Client: My target is an integration host factor-like helix-two turn-helix domain-containing protein from an Actinomycetes bacterium, possibly just one domain of it: MSPALLTELRHEIASLCRQIASGQRSFVSLISLSESSRTAAESYVYVVKALEAEPRIGKVRARRIMTDIGIAERCNIGSLTAHQVEQLKAALHS

My starting binder is a nanobody, numbered sequentially along the chain: QVQLVESGGGLVQSGDSLRLSCTASGRISDIGLLGWYRQAPGKRRELVADIESSGITYYADSVKGRFTISRDNTKDTVYLQMNSLKPEDTAVYYCNAFDARSREDYWGKGTQVTVSS

Folding the sequences together gives this model.
Amino acid sequence: MSPALLTELRHEIASLCRQIASGQRSFVSLISLSESSRTAAESYVYVVKALEAEPRIGKVRARRIMTDIGIAERCNIGSLTAHQVEQLKAALHS
Amino acid sequence: QVQLVESGGGLVQSGDSLRLSCTASGRISDIGLLGWYRQAPGKRRELVADIESSGITYYADSVKGRFTISRDNTKDTVYLQMNSLKPEDTAVYYCNAFDARSREDYWGKGTQVTVSS
Repeated sequence: MSPALLTELRHEIASLCRQIASGQRSFVSLISLSESSRTAAESYVYVVKALEAEPRIGKVRARRIMTDIGIAERCNIGSLTAHQVEQLKAALHS
Repeated sequence: QVQLVESGGGLVQSGDSLRLSCTASGRISDIGLLGWYRQAPGKRRELVADIESSGITYYADSVKGRFTISRDNTKDTVYLQMNSLKPEDTAVYYCNAFDARSREDYWGKGTQVTVSS
């Protein structure tokens, strides 16, 4: 991957996390996308980074949720199984 | 690295109160999340309540308004005050300490709570 493409990907991931933090987007909407509907940034962002960006979750709760489900720290959104997506949705809908 | 010892369980009647205590062998002030889980026979272990080092608490819907979690960092102890107990609260209650940075869990051996009708 070229340096310019890597820089653009990092910018897009940062923008995605800011959208979640501001409430413009939700983590649940992100994990609900089909594989064919995701951008590269939406596929490669780490679950922990997207989840901790949610205003009512944060760093501690995000890692608690991921640990209970068994999601690794470096797991990206595109690598989630359907079962893990449902477990995440259940944890976030209380 | 952290050992947790629960106490305060027992047999009580419906409507009674009970307070569980969990004492840590290490300093709990450095622990990001402390909590209580429970497991009834034939069921999965479930979160009952937890408390962040910041003081932010969470309660399962089934216990909201009846149970209160608190921590005393000077005694390295976390408490669960359980009021208006119901038979469905019958379970083994486990203390948990979670270090969010390392994602390491520490568990107590559990204390039995039995609520008769």

What does the site look like?

Consultant: It is largely helical and rich in arginine. Target Arg61 forms salt bridges with binder Asp50 and Glu52 in CDR2. Target Arg64 pairs with binder Asp105 in CDR3 and hydrogen-bonds to binder Tyr37 and Asn96. The binder's Leu33, Phe98 and Ala100 together cover target Val60, Arg63, Arg64 and Thr67, while its Arg103 reaches a neighbouring target loop. All structures and effects on binding here are computed predictions, not measurements.

Client: Take the best design so far as the reference for each mutant. Does D50Y/D105W tend to improve or spoil binding?

Consultant: It is predicted to spoil it badly. The aspartates pair with target Arg61 and Arg64, and with bulky, uncharged aromatics in their place the mutant has no reliable pose. Losing both salt bridges is a likely cause.

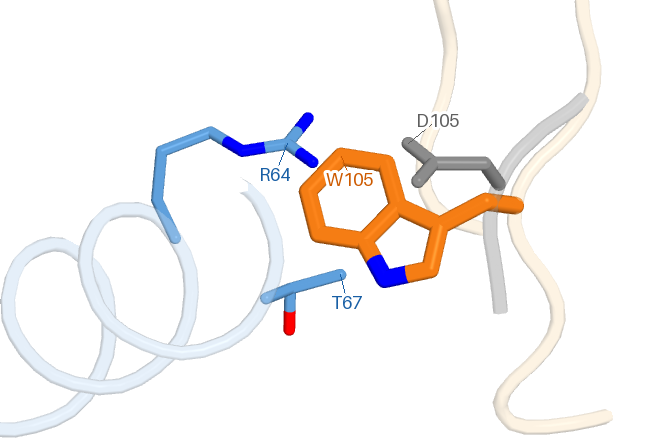
D105W beside target Arg64 and Thr67, with the old side chain gray, the new one orange and target residues blue. These views use one predicted model apiece and draw its polar contacts as dashes; the text goes by what most predictions agree on, which may be fewer bonds.

Client: Help me understand the effect of F98I on how well the binder recognises the target.

Consultant: Predicted recognition suffers greatly. In CDR3, Phe98 lies against target Arg63, Arg64 and Thr67, whereas the isoleucine mutant cannot be placed with confidence. A broad, flat ring probably fits along those arginines better than a smaller, branched side chain.

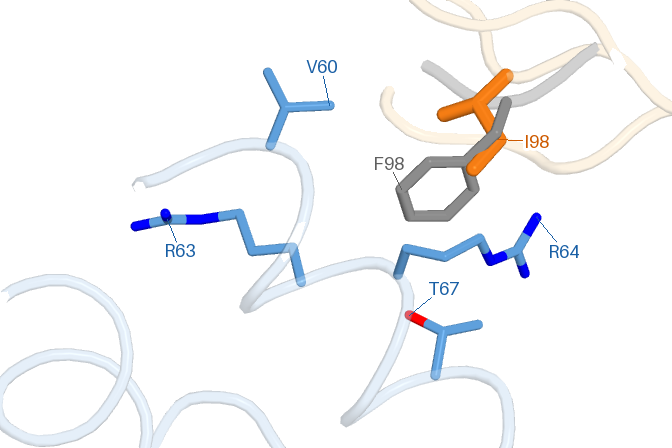
F98I with target Val60, Arg63, Arg64 and Thr67.

Client: How's binding affected by D50E/F98D?

Consultant: Very negatively, in the prediction. Glutamate lengthens the acid facing target Arg61, aspartate replaces the ring at binder position 98, and no dependable pose emerges. Extra negative charge alone does not seem to satisfy this basic surface.

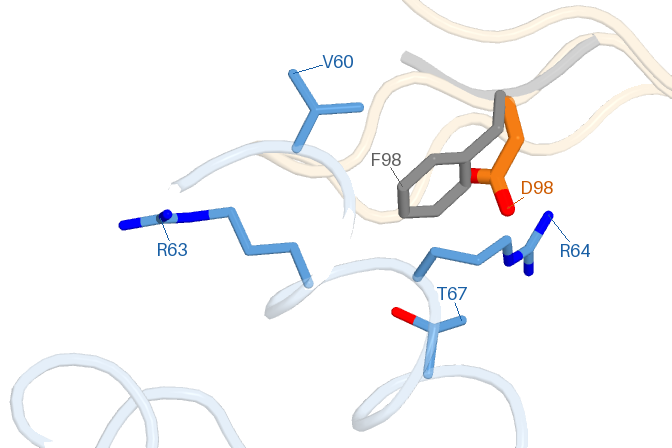
F98D with target Val60, Arg63, Arg64 and Thr67.

Client: Does L33V/R103K reduce how well the binder holds onto the target?

Consultant: Yes, the modelled hold is much reduced. Leu33 in CDR1 rests on target Val60 and Arg64. Binder Arg103 hydrogen-bonds to target Thr67 and the Ile71 backbone, and pairs with Glu73. The new contacts are uncertain, but valine has less reach, and lysine keeps the charge without arginine's spread of hydrogen-bond donors.

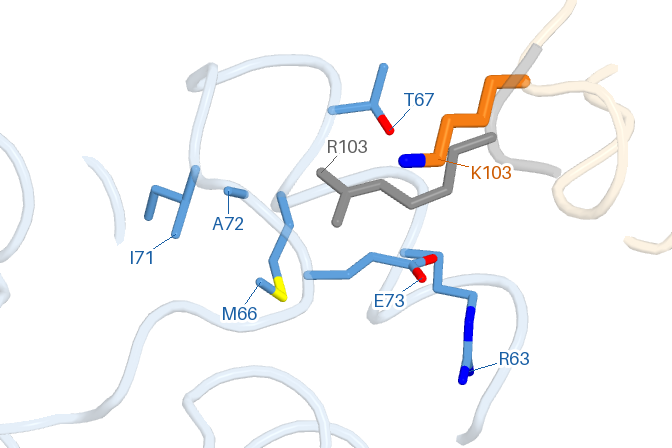
R103K with target Arg63, Met66, Thr67, Ile71, Ala72 and Glu73.

Client: Characterise the effect of A100S/D105S on binding.

Consultant: Unfavourable: predicted binding suffers, though less than with the preceding mutants. Binder Ala100 sits against target Val60 and Arg63, and binder Asp105 pairs with target Arg64. The serines leave the pose in doubt, perhaps because one adds polarity at a packing contact and the other removes a charge.

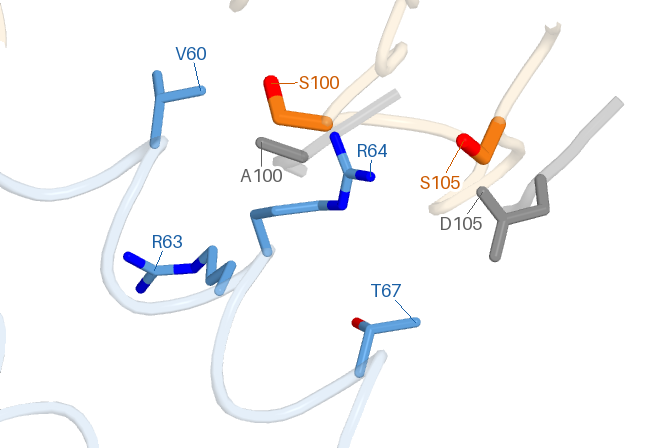
A100S/D105S with target Val60, Arg63, Arg64 and Thr67.

Client: Is L33W/R103V likely to improve binding or spoil it?

Consultant: It is expected to spoil it severely, and no clear binding arrangement remains. Tryptophan may crowd target Val60 and Arg64 where leucine fits, while valine cannot supply arginine's hydrogen bonds or its salt bridge to target Glu73.

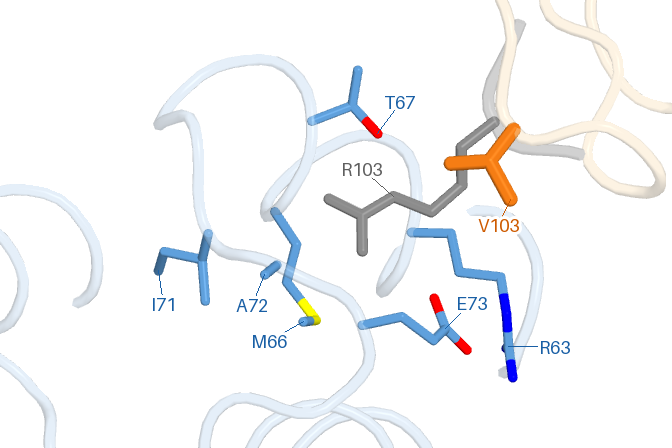
R103V with target Arg63, Met66, Thr67, Ile71, Ala72 and Glu73.

Client: What does D50Q/D105N do to recognition of the target?

Consultant: Computed recognition suffers heavily. Amides can still hydrogen-bond, but they cannot reproduce the salt bridges to target Arg61 and Arg64, and the mutant's placement is unreliable. This suggests that charge matters in at least one of the two positions.

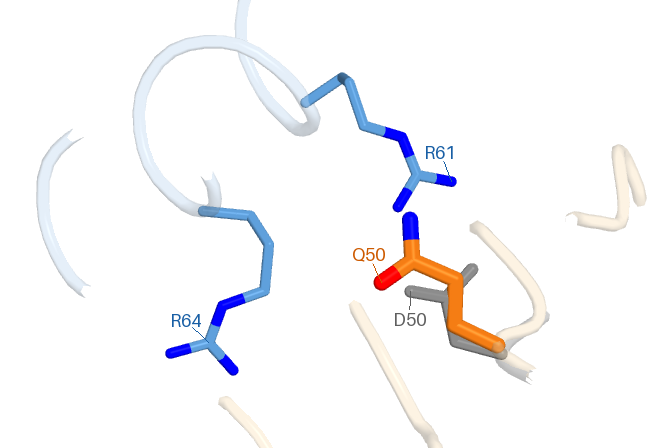
D50Q with target Arg61 and Arg64.

Client: How's binding affected by Y58N?

Consultant: Positively, according to the prediction, so this mutant becomes the reference. Tyr58 in CDR2 only grazes target Arg61, whereas asparagine packs against it, perhaps because a compact polar group fits there more easily. The gain comes despite the loss of the hydrogen bond from framework Tyr37 to target Arg64.

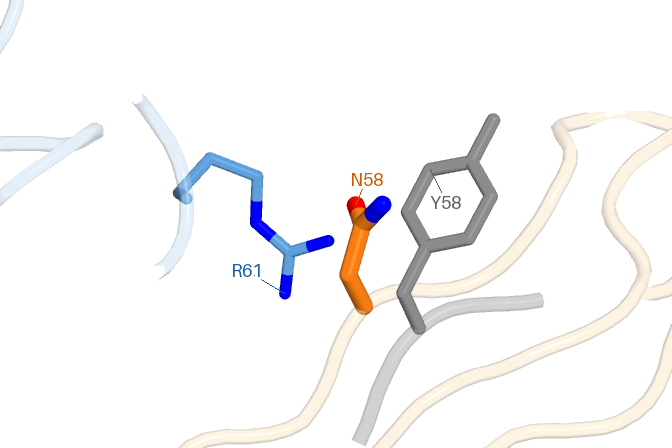
Y58N with target Arg61.

Client: Does R101S/S102R loosen the binder's hold?

Consultant: No, the predicted hold becomes firmer, and both mutations join the reference. The swap moves an arginine one step along CDR3. Neither position makes a consistent contact with the target before or after, so the contacts do not explain the gain.

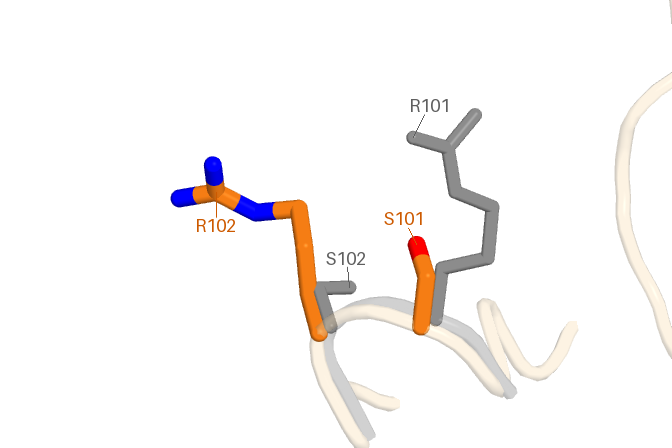
R101S/S102R, with no target residue near enough to be drawn.

Client: Characterise the effect of D50N/E52M.

Consultant: Strongly unfavourable: modelled binding suffers. Binder Asp50 pairs with target Arg61, while Glu52 in this reference only brushes target Ile57, Val60 and Arg61. The mutant lacks a convincing pose, plausibly because CDR2 loses two negative charges beside that arginine.

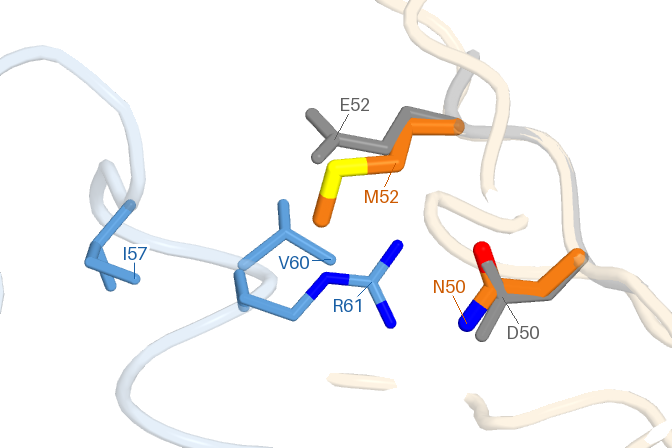
D50N/E52M with target Ile57, Val60 and Arg61.

Client: Does D50E/F98M tend to help or spoil binding?

Consultant: It is predicted to spoil it considerably, leaving the new contacts unresolved. Glutamate keeps the charge facing target Arg61, and methionine keeps a hydrophobic group for target Arg63, Arg64 and Thr67. The acid's length, the ring's shape or both therefore appear to matter.

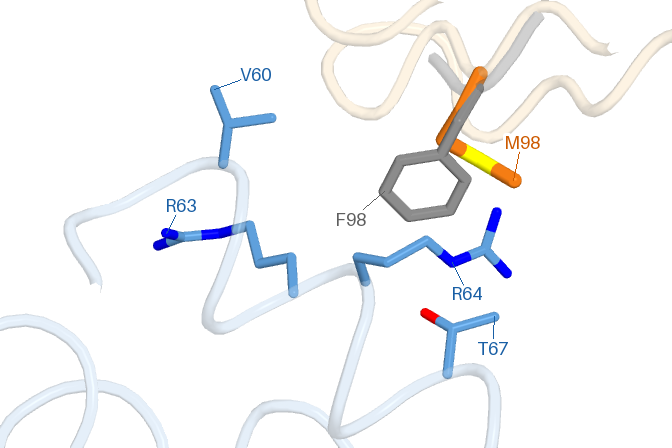
F98M with target Val60, Arg63, Arg64 and Thr67.

Client: How well does the binder recognise the target with L33D/D50Q?

Consultant: Far less well, in the prediction. Aspartate puts a short, charged group where leucine covers target Val60 and Arg64, and glutamine removes the charge that pairs with target Arg61. No trustworthy pose results, and either change could be responsible.

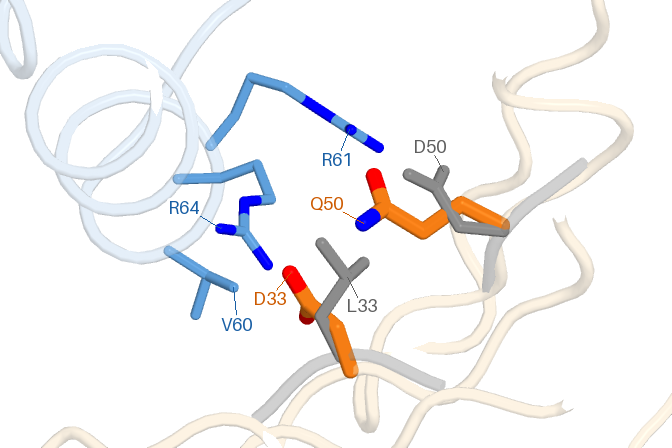
L33D/D50Q with target Val60, Arg61 and Arg64.

Client: How's binding affected by R103Y/D105S?

Consultant: Negatively, by a large computed margin. In the reference, binder Arg103 lies along target Arg63 and Met66, hydrogen-bonds to Thr67 and the backbones of Met66 and Ile71, and pairs with Glu73. The mutant's contacts are unclear, but it gives up that salt bridge and the one to target Arg64, which probably loosens CDR3.

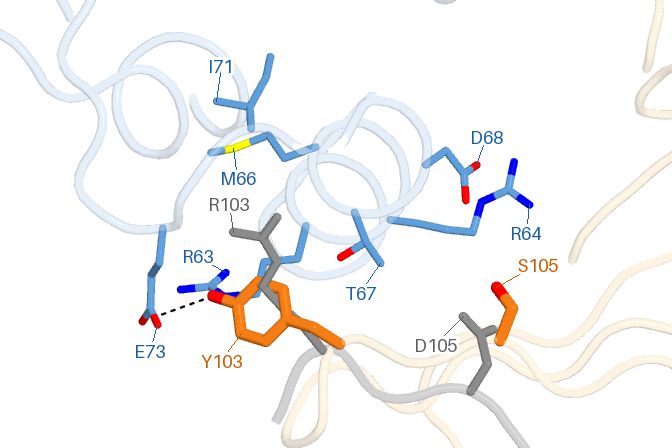
R103Y/D105S with target Arg63, Arg64, Met66, Thr67, Asp68, Ile71 and Glu73.

Client: Does E52V/N96H reduce the hold on the target?

Consultant: Yes, the expected hold is sharply reduced, with no settled pose. Binder Glu52 only skims the target, and binder Asn96 now barely reaches target Arg64, so these contacts explain little. A lost negative charge or crowding by histidine might contribute.

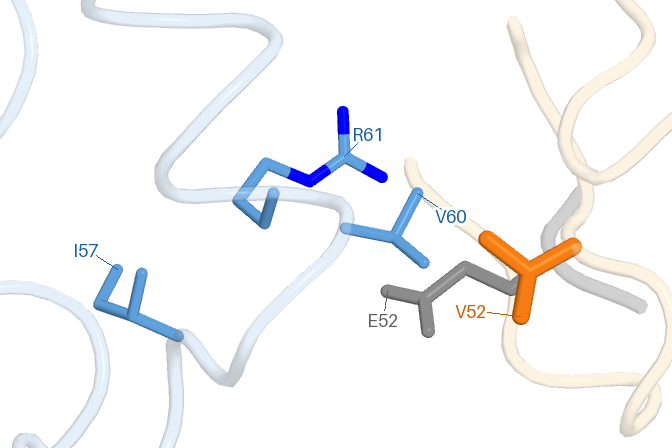
E52V with target Ile57, Val60 and Arg61.

Client: Characterise the effect of I31F/G32T on binding.

Consultant: Favourable: predicted binding improves, and the pair is carried into the reference. Ile31 in CDR1 has no lasting target contact, but phenylalanine packs against target Lys59 and Val60. Binder Glu52 also settles against target Val60, while Thr32 loses glycine's faint touch there. The ring's added packing is a plausible reason, though no mutant separates the two changes.

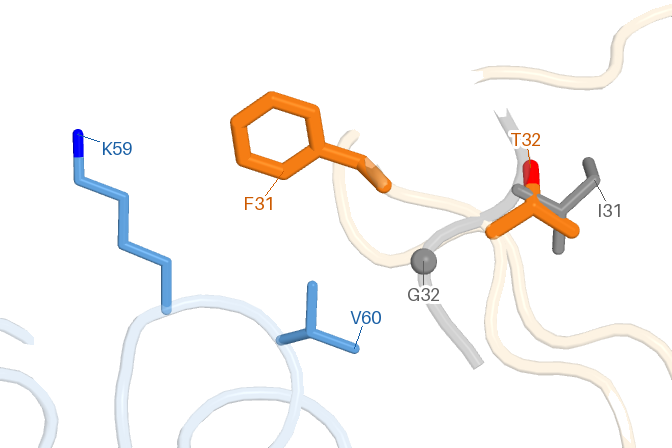
I31F/G32T with target Lys59 and Val60.

Client: Does A100V tend to improve or spoil binding?

Consultant: It is predicted to spoil it badly. Valine touches target Val60 and Arg63 just as alanine does, but binder Phe31 loses its packing against target Val60. The space seems tight enough that extra bulk disturbs a neighbouring contact.

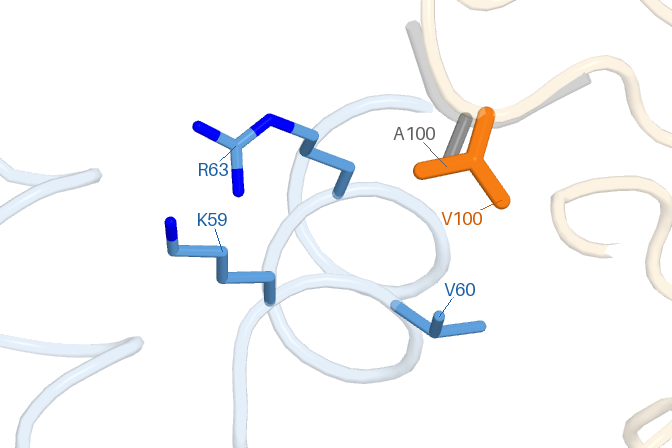
A100V with target Lys59, Val60 and Arg63.

Client: Help me understand what N96D/F98L does to recognition.

Consultant: Modelled recognition suffers greatly, and the pose becomes uncertain. Aspartate offers a charge where asparagine lightly touches target Arg64, while leucine removes the ring lying on target Arg63, Arg64 and Thr67. Ring loss would fit the F98I result, but the aspartate may also do harm.

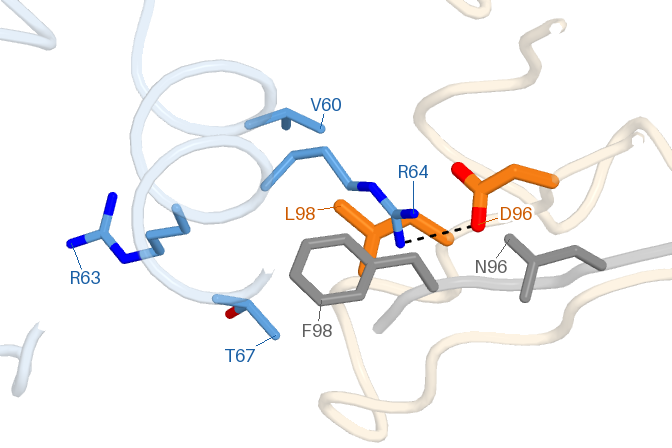
N96D/F98L with target Val60, Arg63, Arg64 and Thr67.

Client: How's binding affected by F31I/A100G?

Consultant: Very negatively, as computed, with no secure placement on the target. Restoring isoleucine removes the ring from target Lys59 and Val60, and glycine removes the methyl group against target Val60 and Arg63. Both may thin the packing, and glycine may also make CDR3 more flexible.

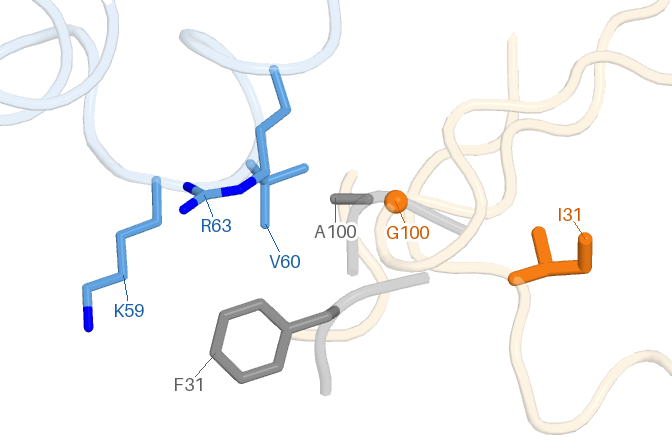
F31I/A100G with target Lys59, Val60 and Arg63.

Client: Which design comes out best overall?

Consultant: The one carrying I31F/G32T/Y58N/R101S/S102R. It is predicted to bind far better than the starting nanobody, and its interface is modelled with confidence.

Its sequence is: QVQLVESGGGLVQSGDSLRLSCTASGRISDFTLLGWYRQAPGKRRELVADIESSGITNYADSVKGRFTISRDNTKDTVYLQMNSLKPEDTAVYYCNAFDASRREDYWGKGTQVTVSS

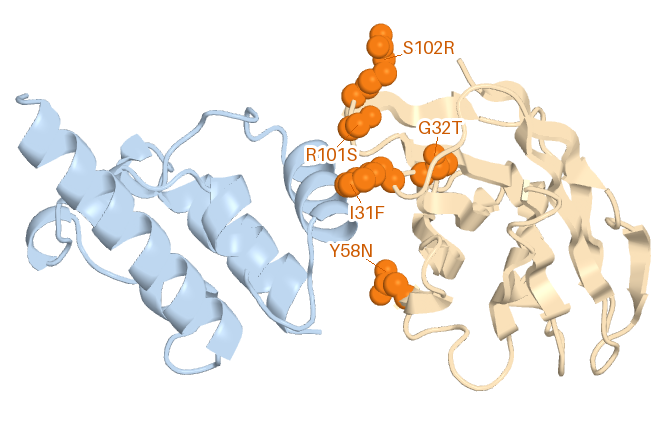
The whole final complex, with the target pale blue, the binder pale orange and side chains that differ from the start as orange spheres.

Client: So what does this target want from a binder?

Consultant: The predictions favour short acids at binder positions 50 and 105, facing target Arg61 and Arg64, and an arginine at 103 to engage target Thr67, Glu73 and the nearby backbone. These positions change only in double mutants, so their individual importance is inferred.

For packing, they favour the binder's aromatic Phe98 against target Arg63, Arg64 and Thr67, its small Ala100 against target Val60 and Arg63, and its compact Asn58 beside target Arg61. Each has support from a single mutation. Binder Leu33, Glu52 and Phe31, the last introduced with Thr32, complete the cover over target Val60. The binder's Ser101 and Arg102 are favoured as a pair, for no evident structural reason.

The predictions argue against neutralising the acids, replacing Arg103, resizing Leu33, giving up the ring at 98 or adding bulk at 100. Even swaps that preserve charge or hydrophobicity call for caution, because this site appears to need the matching shape as well.